# Designing a minibinder against TonB

The target is the energy transducer TonB from Telluribacter.

Target sequence: MKRQLMLLLALAGLWTMAGTPAAYAQSEEKIYTEVDKSPEFPGGVRAMYEYLARNIQYPTMAARNKVQGKVMTTFVVGEDGTIRDITVKSGVNKEVDQEAVRVIKRMPKWVPGELQGQRVAVQYNLPINFQVE

Starting binder: DEIEEAFELMLKIYSEIQEIEEAGDTEEAEEFFEGYEALLALWRKGPDDEAFMRKLRFYREEVLAYRRRREQ

The predicted pose of the binder on its target:
């Protein structure tokens, strides 16, 4: 009975010391723009444009109304190759911009970027030119 | 560079086929979309980009020729 009580107190002491490093690590996120190896769509740039050509569905009203132009998208390729934080820096209209975001969101995992041999989160800029004429 | 140009032309062809579909020629549009998919499959196999661009331009002219005949 007395020895079990001492073991419980020792475990409680370890628990309180573990909290600080996790809180500090969660407050810092580094997203890089210059790296040793850029993140890459699986199969390379050609495979990326083939994916876009296969998966972009030109919005019907936009095509009918000859709405065209370049959607400047930006997103983060995470350390695990997942895509997040998709934003439109410069758009065309709501329908076209939403289509650009939709196809990027559905992309397979990318090959992550690397800095000094470490996989890192990288901001990627992708212009998509919607062309009808 | 040339890859981006091919992509932009593919989107243009797609939109031109969509106009055939919206005009009510759904069977003809489906046939053109099948040819579009065949071009994507060819592109994946990796012909040089200039040869691929020539095939794209030829295909586009077939799409546009159909549209001109329909509009007359």
């Amino acid at each position: 009975m007395k020895r079990q009580l001492m073991l419980l107190l020792a475990l409680a002491g370890l628990w309180t010391m573990a909290g600080t490093p996790a809180a500090y690590a969660q407050s810092e996120e580094k997203i890089y723009t210059e790296v040793d190896k850029s993140p890459e769509f699986p199969g390379g740039v050609r495979a990326m444009y083939e994916y876009l050509a296969r998966n972009i569905q030109y919005p019907t009203m936009a095509a009918r109304n000859k709405v065209q132009g370049k959607v400047m998208t930006t997103f983060v390729v995470g350390e695990d190759g997942t895509i997040r934080d998709i934003t439109v820096k410069s758009g065309v209209n709501k329908e076209v911009d939403q289509e650009a975001v939709r196809v990027i969101k559905r992309m397979p995992k990318w090959v992550p970027g690397e800095l000094q041999g470490q996989r890192v989160a990288v901001q990627y800029n992708l212009p998509i030119n919607f062309q009808v004429e | 560079d040339e890859i981006e140009e091919a992509f932009e032309l593919m989107l243009k062809i797609y939109s031109e086929i969509q106009e055939i579909e919206e005009a009510g020629d759904t069977e003809e549009a489906e046939e053109f979309f099948e040819g579009y998919e065949a071009l994507l499959a060819l592109w994946r196999k990796g012909p040089d980009d200039e040869a691929f661009m020539r095939k794209l331009r030829f295909y586009r002219e077939e799409v546009l020729a159909y549209r001109r005949r329909r509009e007359q």

All the structures and binding effects we discuss are computed predictions, and none has been measured.

## Gln18 to Arg

We begin in the binder's first helix, where swapping Gln18 to Arg is predicted to impair binding. Glutamine hydrogen-bonds to the backbone of the target's Tyr58, whereas arginine only grazes Gln57 and Thr60. The binder's Glu19 also loses its salt bridge to the target's Lys66. These polar losses may explain the setback, and we keep the starting design.

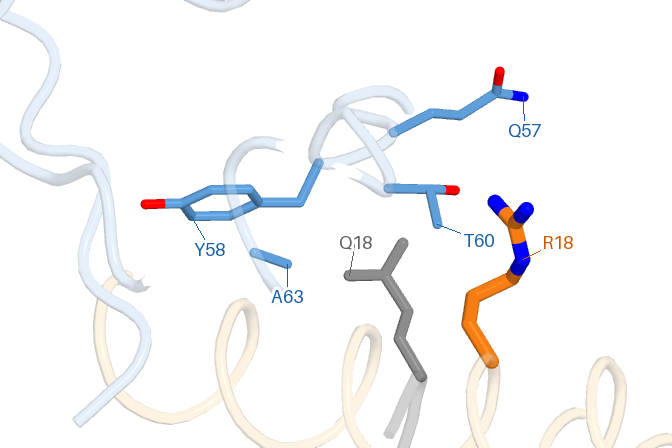
Gln18 to Arg near the target's Gln57, Tyr58 and Thr60, with the old side chain gray, the new one orange and target residues blue. Dashes in these pictures mark polar contacts in a single prediction; only those that persist from model to model count as bonds in the text.

## Met10 to Tyr, Glu22 to Ser, Glu37 to Asp

Together, these swaps come out far behind in the prediction. In the first helix, Met10 rests against the target's Ala53, and Glu22 pairs with its Arg64. In the second, Glu37 pairs with the target's Arg54. Shorter side chains may fail to sustain those salt bridges, but the variant has no reliable placement, and we cannot single out a cause.

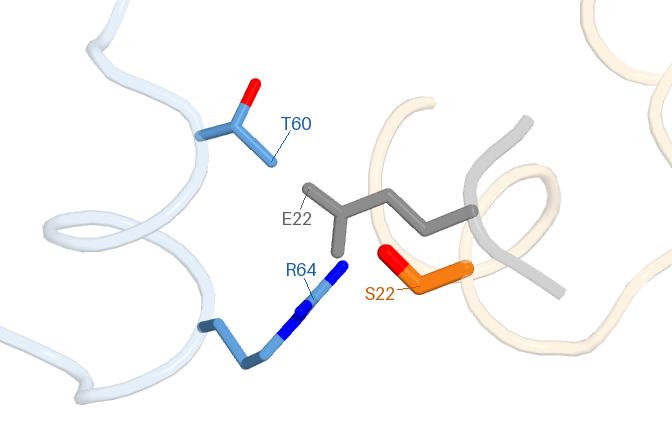
Glu22 to Ser, with the target's Thr60 and Arg64.

## Leu40 to Ala

Swapping Leu40 to Ala, in the second helix, is predicted to destabilize the complex severely. Leucine lies against the target's Ala53 and Arg54, and with alanine no dependable binding arrangement emerges. A lone methyl group probably leaves too much of that space empty.

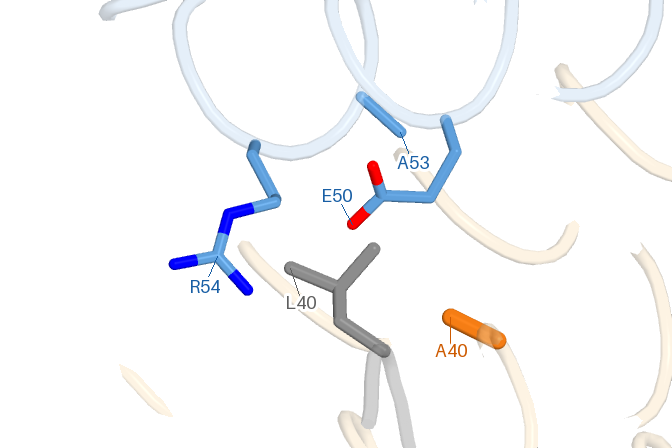
Leu40 to Ala beside the target's Glu50, Ala53 and Arg54.

## Phe7 to Tyr

Back in the first helix, Phe7 to Tyr is predicted to impair binding greatly. Phenylalanine nestles among the target's Tyr49, Leu52, Ala53, Ile56 and Ile128. The variant's position is uncertain, but a hydroxyl is plausibly costly to bury in such a hydrophobic pocket.

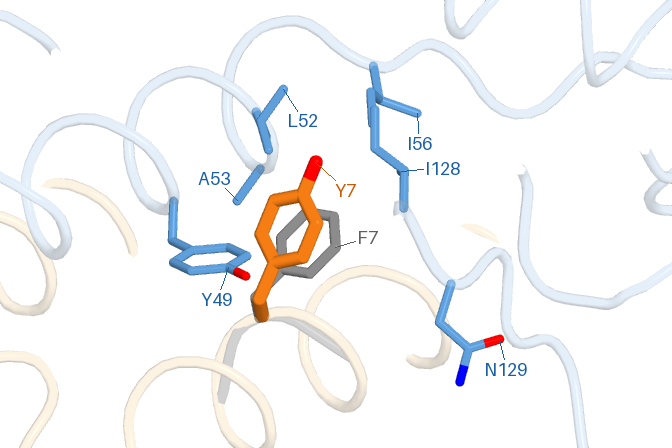
Phe7 to Tyr, overlaid on the earlier design's pose, among the target's Tyr49, Leu52, Ile56 and Ile128.

## Tyr14 to Phe

Tyr14 to Phe, also in the first helix, comes out behind in the prediction. Both rings lean against the target's Gln57. Elsewhere, the binder gains contacts with the target's Phe130 and Thr60, but loses those with Glu133 and Lys66. Perhaps a wholly nonpolar ring suits this polar neighbor poorly. The starting design remains the best design so far.

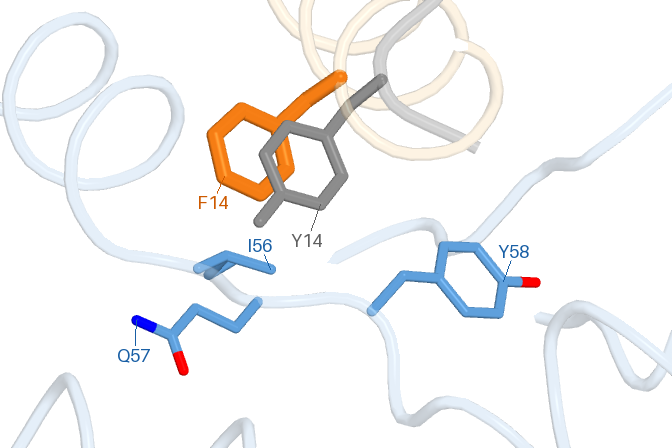
Tyr14 to Phe beside the target's Ile56, Gln57 and Tyr58.

## Lys12 to Glu

Reversing a charge in the first helix, Lys12 to Glu, is predicted to destabilize the complex greatly. Lysine runs along the target's Gln131, Val132 and Glu133, hydrogen-bonding to the backbone of Glu133. The variant cannot be placed with confidence. Glutamate's carboxylate cannot donate that bond and may repel the acidic target residue.

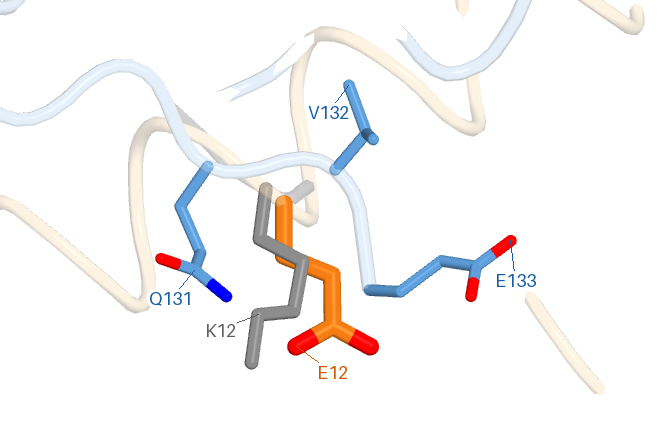
Lys12 to Glu, overlaid on the earlier design's pose, with the target's Gln131, Val132 and Glu133.

## Tyr14 to Asn

At position 14 again, Tyr14 to Asn is predicted to improve binding. The ring's contact with the target's Gln57 goes, and asparagine merely brushes Ile56. Meanwhile, the binder's Glu22 gains a hydrogen bond to the target's Thr60, and its Leu40 reaches the target's Glu50. Given the phenylalanine result, a small polar residue seems to fit better here than a ring. This becomes the best design so far.

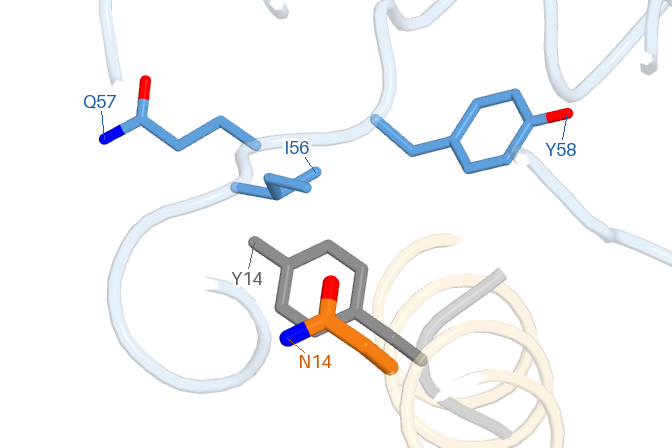
Tyr14 to Asn near the target's Ile56, Gln57 and Tyr58.

## Ser15 to Thr

Next door, Ser15 to Thr leaves predicted binding about the same. Serine only skims the target's Val132, while threonine, with its extra methyl, meets Tyr58. A hydrogen bond to the backbone of the target's Ala53 passes from the binder's Tyr36 to its Asn14. With no net gain, serine stays.

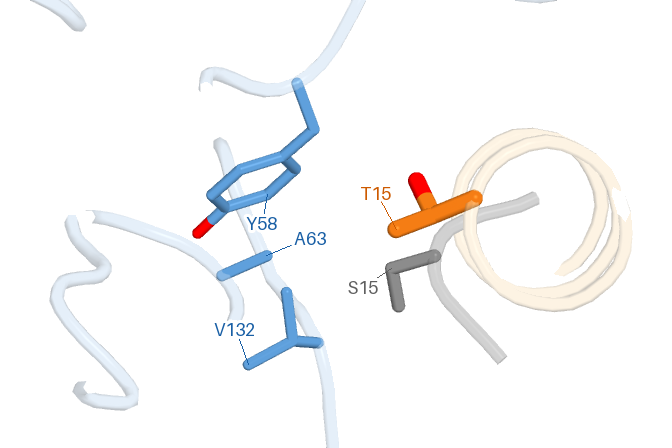
Ser15 to Thr, with the target's Tyr58, Ala63 and Val132.

## Met10 to Phe, Arg44 to Ile, Asp49 to Trp

This step, with a swap in each helix, comes out far behind in the prediction. The binder's Met10 touches the target's Ala53, while its Arg44 and Asp49 form salt bridges with the target's Glu50 and Arg46, respectively. Hydrophobic replacements cannot preserve those charge pairs. That is a plausible cause, though the variant has no trustworthy pose and no swap is isolated.

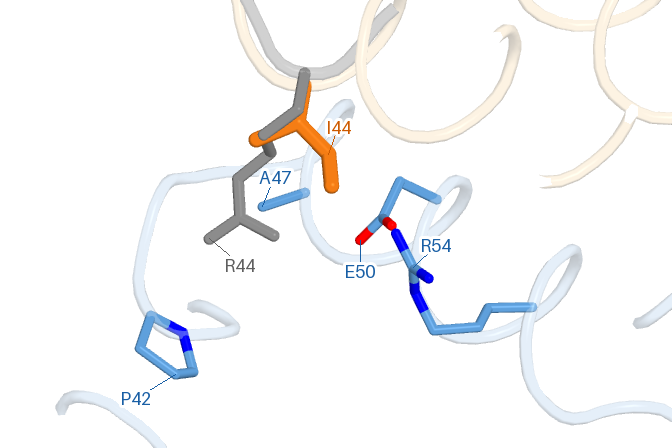
Arg44 to Ile, overlaid on the earlier design's pose, near the target's Ala47, Glu50 and Arg54.

## Ile3 to Val, Phe7 to Met, Leu11 to Ala

These first-helix swaps are together predicted to impair binding severely. Ile3 lies against the target's Arg46 and Tyr49, Phe7 fills the hydrophobic pocket, and Leu11 covers the target's Ile56. Afterward, no convincing complex appears. Shrinking this whole stripe probably removes too much buried surface, although we cannot apportion the loss.

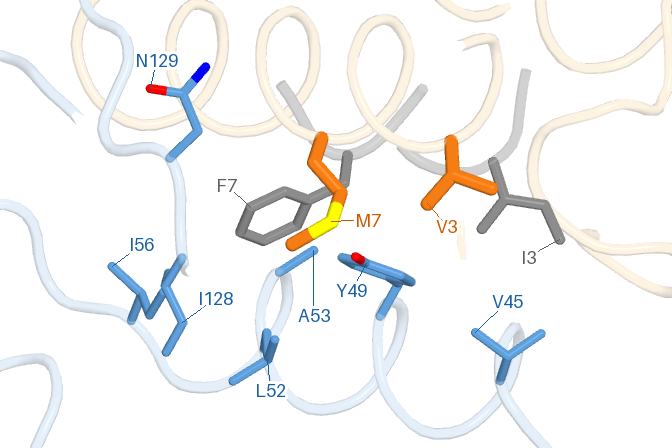
Phe7 to Met and Ile3 to Val, overlaid on the earlier design's pose, with the target's Tyr49, Leu52, Ile56 and Ile128.

## Phe7 to Tyr, with Asn14 present

On the best design so far, Phe7 to Tyr comes out behind in the prediction, though less dramatically than before. Tyrosine keeps most of the pocket contacts and hydrogen-bonds to the backbone of the target's Asn129, but loses touch with Ile128. The new bond apparently fails to repay the cost of a polar group here, so phenylalanine stays.

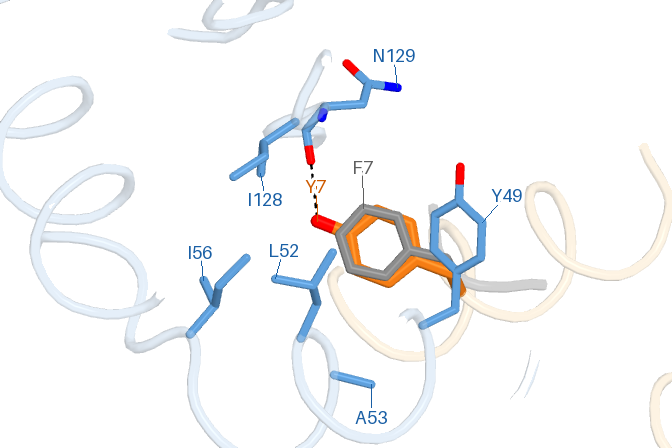
Phe7 to Tyr, with the target's Tyr49, Ile56, Ile128 and Asn129.

## Leu11 to Met

One helical turn along, Leu11 to Met makes little difference to predicted binding. Methionine keeps leucine's contact with the target's Ile56 and adds Ala53. The binder's Asn14 gains hydrogen bonds to the target's backbone, while its Glu22 loses the bond to the target's Thr60. Either hydrophobic side chain seems adequate, and we keep leucine.

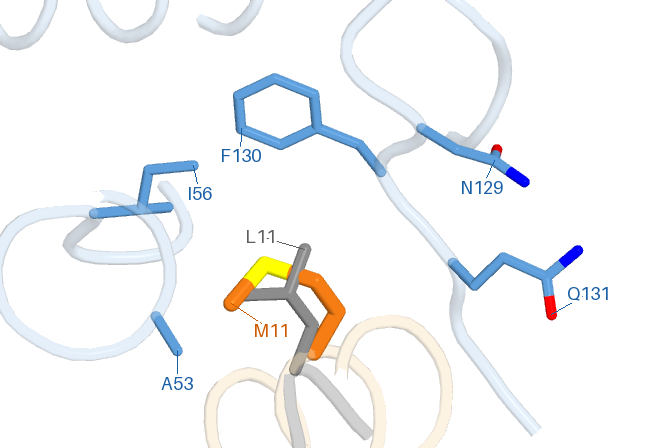
Leu11 to Met near the target's Ala53, Ile56 and Phe130.

## Leu9 to Glu, Ser15 to Thr, Trp43 to Phe

This combination is predicted to stabilize the complex greatly. In the first helix, position 9 has no lasting target contact before or after, and Thr15 again meets the target's Tyr58. In the second, Phe43 keeps tryptophan's contacts with the target's Arg46, Tyr49 and Glu50, adding a hydrogen bond from its backbone to Arg46. The binder's Asn14 also bonds to the backbone of the target's Ala53 and Ile56.

The smaller ring may seat better, and glutamate may suit a position away from the target. Threonine alone changed little, but we cannot divide the credit further. All three swaps enter the best design so far.

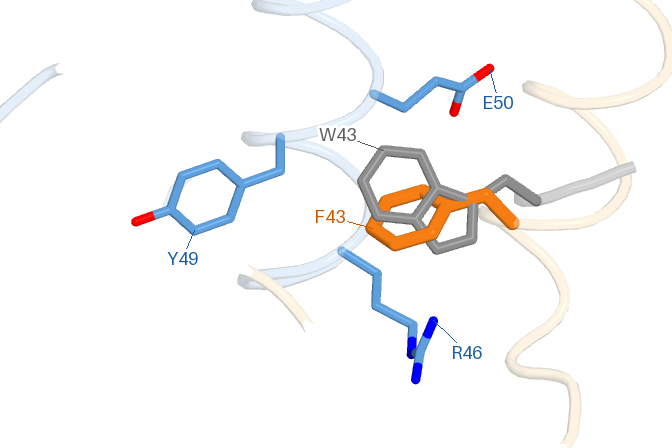
Trp43 to Phe against the target's Arg46, Tyr49 and Glu50.

## Gln18 to Arg, with Glu9, Asn14, Thr15 and Phe43 present

In this setting, Gln18 to Arg comes out ahead in the prediction. Glutamine now only brushes the target's Ile56, Gln57 and Tyr58, while the longer arginine settles against Gln57. In our opening step, the same swap sacrificed a hydrogen bond. Here there is none to lose, which may explain the reversal. We carry Arg18 forward.

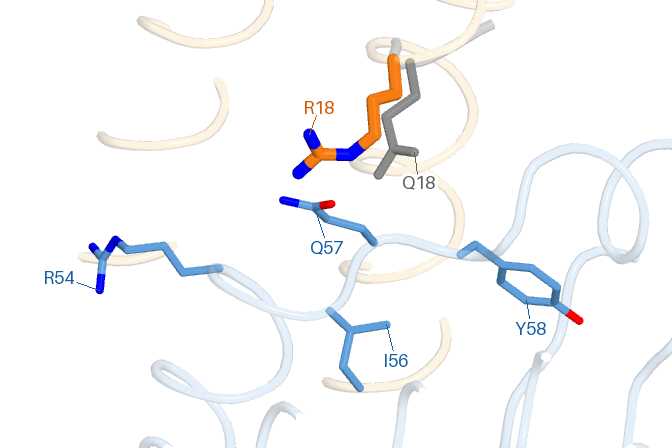
Gln18 to Arg beside the target's Ile56, Gln57 and Tyr58.

## Glu16 to Gln, Met53 to Ile, Arg60 to Lys

These conservative swaps are predicted to impair binding. The binder's Glu16, in the first helix, and Arg60, in the third, lose faint contacts with the target's Val132. Its position 53, also in the third, stays clear of the target. Farther away, the binder's Phe43 and Asp49 lose their polar links to the target's Arg46. The effect may be indirect, and none of the swaps is kept.

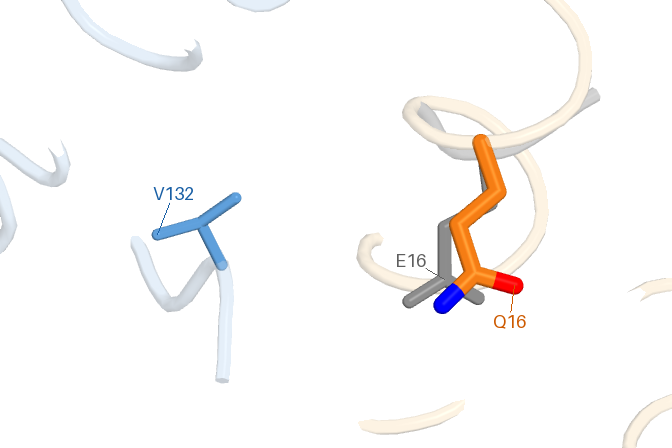
Glu16 to Gln near the target's Val132.

## Tyr36 to Phe

In the second helix, Tyr36 to Phe comes out about level in the prediction. Removing the hydroxyl ends a hydrogen bond to the backbone of the target's Ala53, leaving only a light touch. The binder's Asn14 gains a bond to the backbone of the target's Arg54, which may compensate. Tyrosine stays.

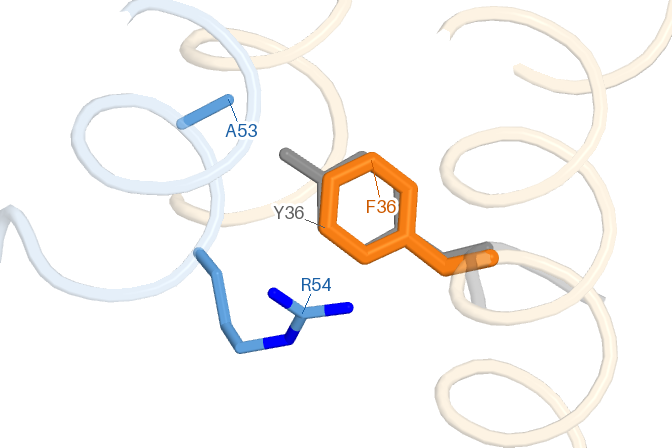
Tyr36 to Phe, with the target's Ala53 and Arg54.

## Leu56 to Ala

Swapping Leu56 to Ala, in the third helix, leaves predicted binding essentially unchanged. Neither side chain has a persistent contact with the target, which probably explains why losing bulk is tolerated here. We keep leucine.

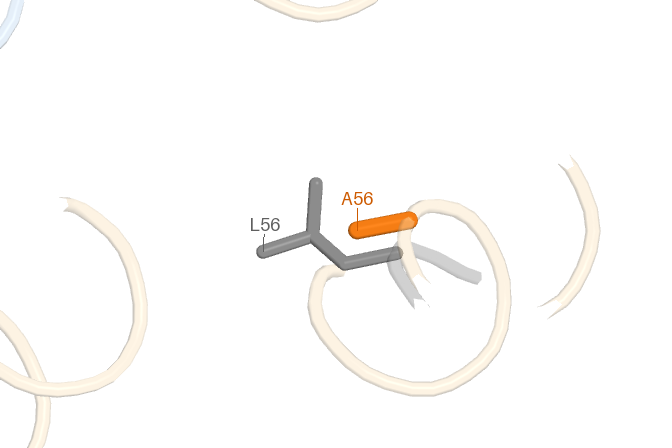
Leu56 to Ala, with no target residue close enough to be drawn.

## What this target wants from a binder

The best design overall carries Glu9, Asn14, Thr15, Arg18 and Phe43. It comes out far ahead of the start in the prediction, with a confidently modelled interface.

Final binder: DEIEEAFEEMLKINTEIREIEEAGDTEEAEEFFEGYEALLALFRKGPDDEAFMRKLRFYREEVLAYRRRREQ

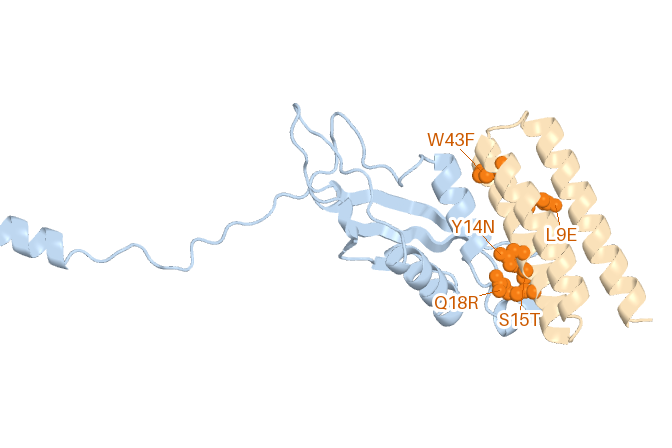
The whole final complex, with the target pale blue, the binder pale orange and side chains that differ from the start as orange spheres.

The predictions favor a hydrophobic center. The binder's Phe7 fills the pocket formed by the target's Tyr49, Leu52, Ala53, Ile56 and Ile128. Around it sit the binder's Ile3, Met10, leucine or methionine at 11, Leu40 and Phe43, though the last is tested only in combination.

At the edges, they favor Lys12 beside the target's Glu133 and a small polar residue at binder position 14, within reach of the target's backbone. Arginine at 18 is favored only once glutamine has no hydrogen bond to give up. The binder's Glu37, Arg44 and Asp49 complement the target's Arg54, Glu50 and Arg46, and look worth preserving, although none is tested alone.

The predictions argue against a hydroxyl at binder position 7, an acid at 12, phenylalanine at 14, alanine at 40, and shrinking positions 3, 7 and 11 together. Extra contacts alone do not ensure better predicted binding, so each swap needs to be judged alongside its current neighbors.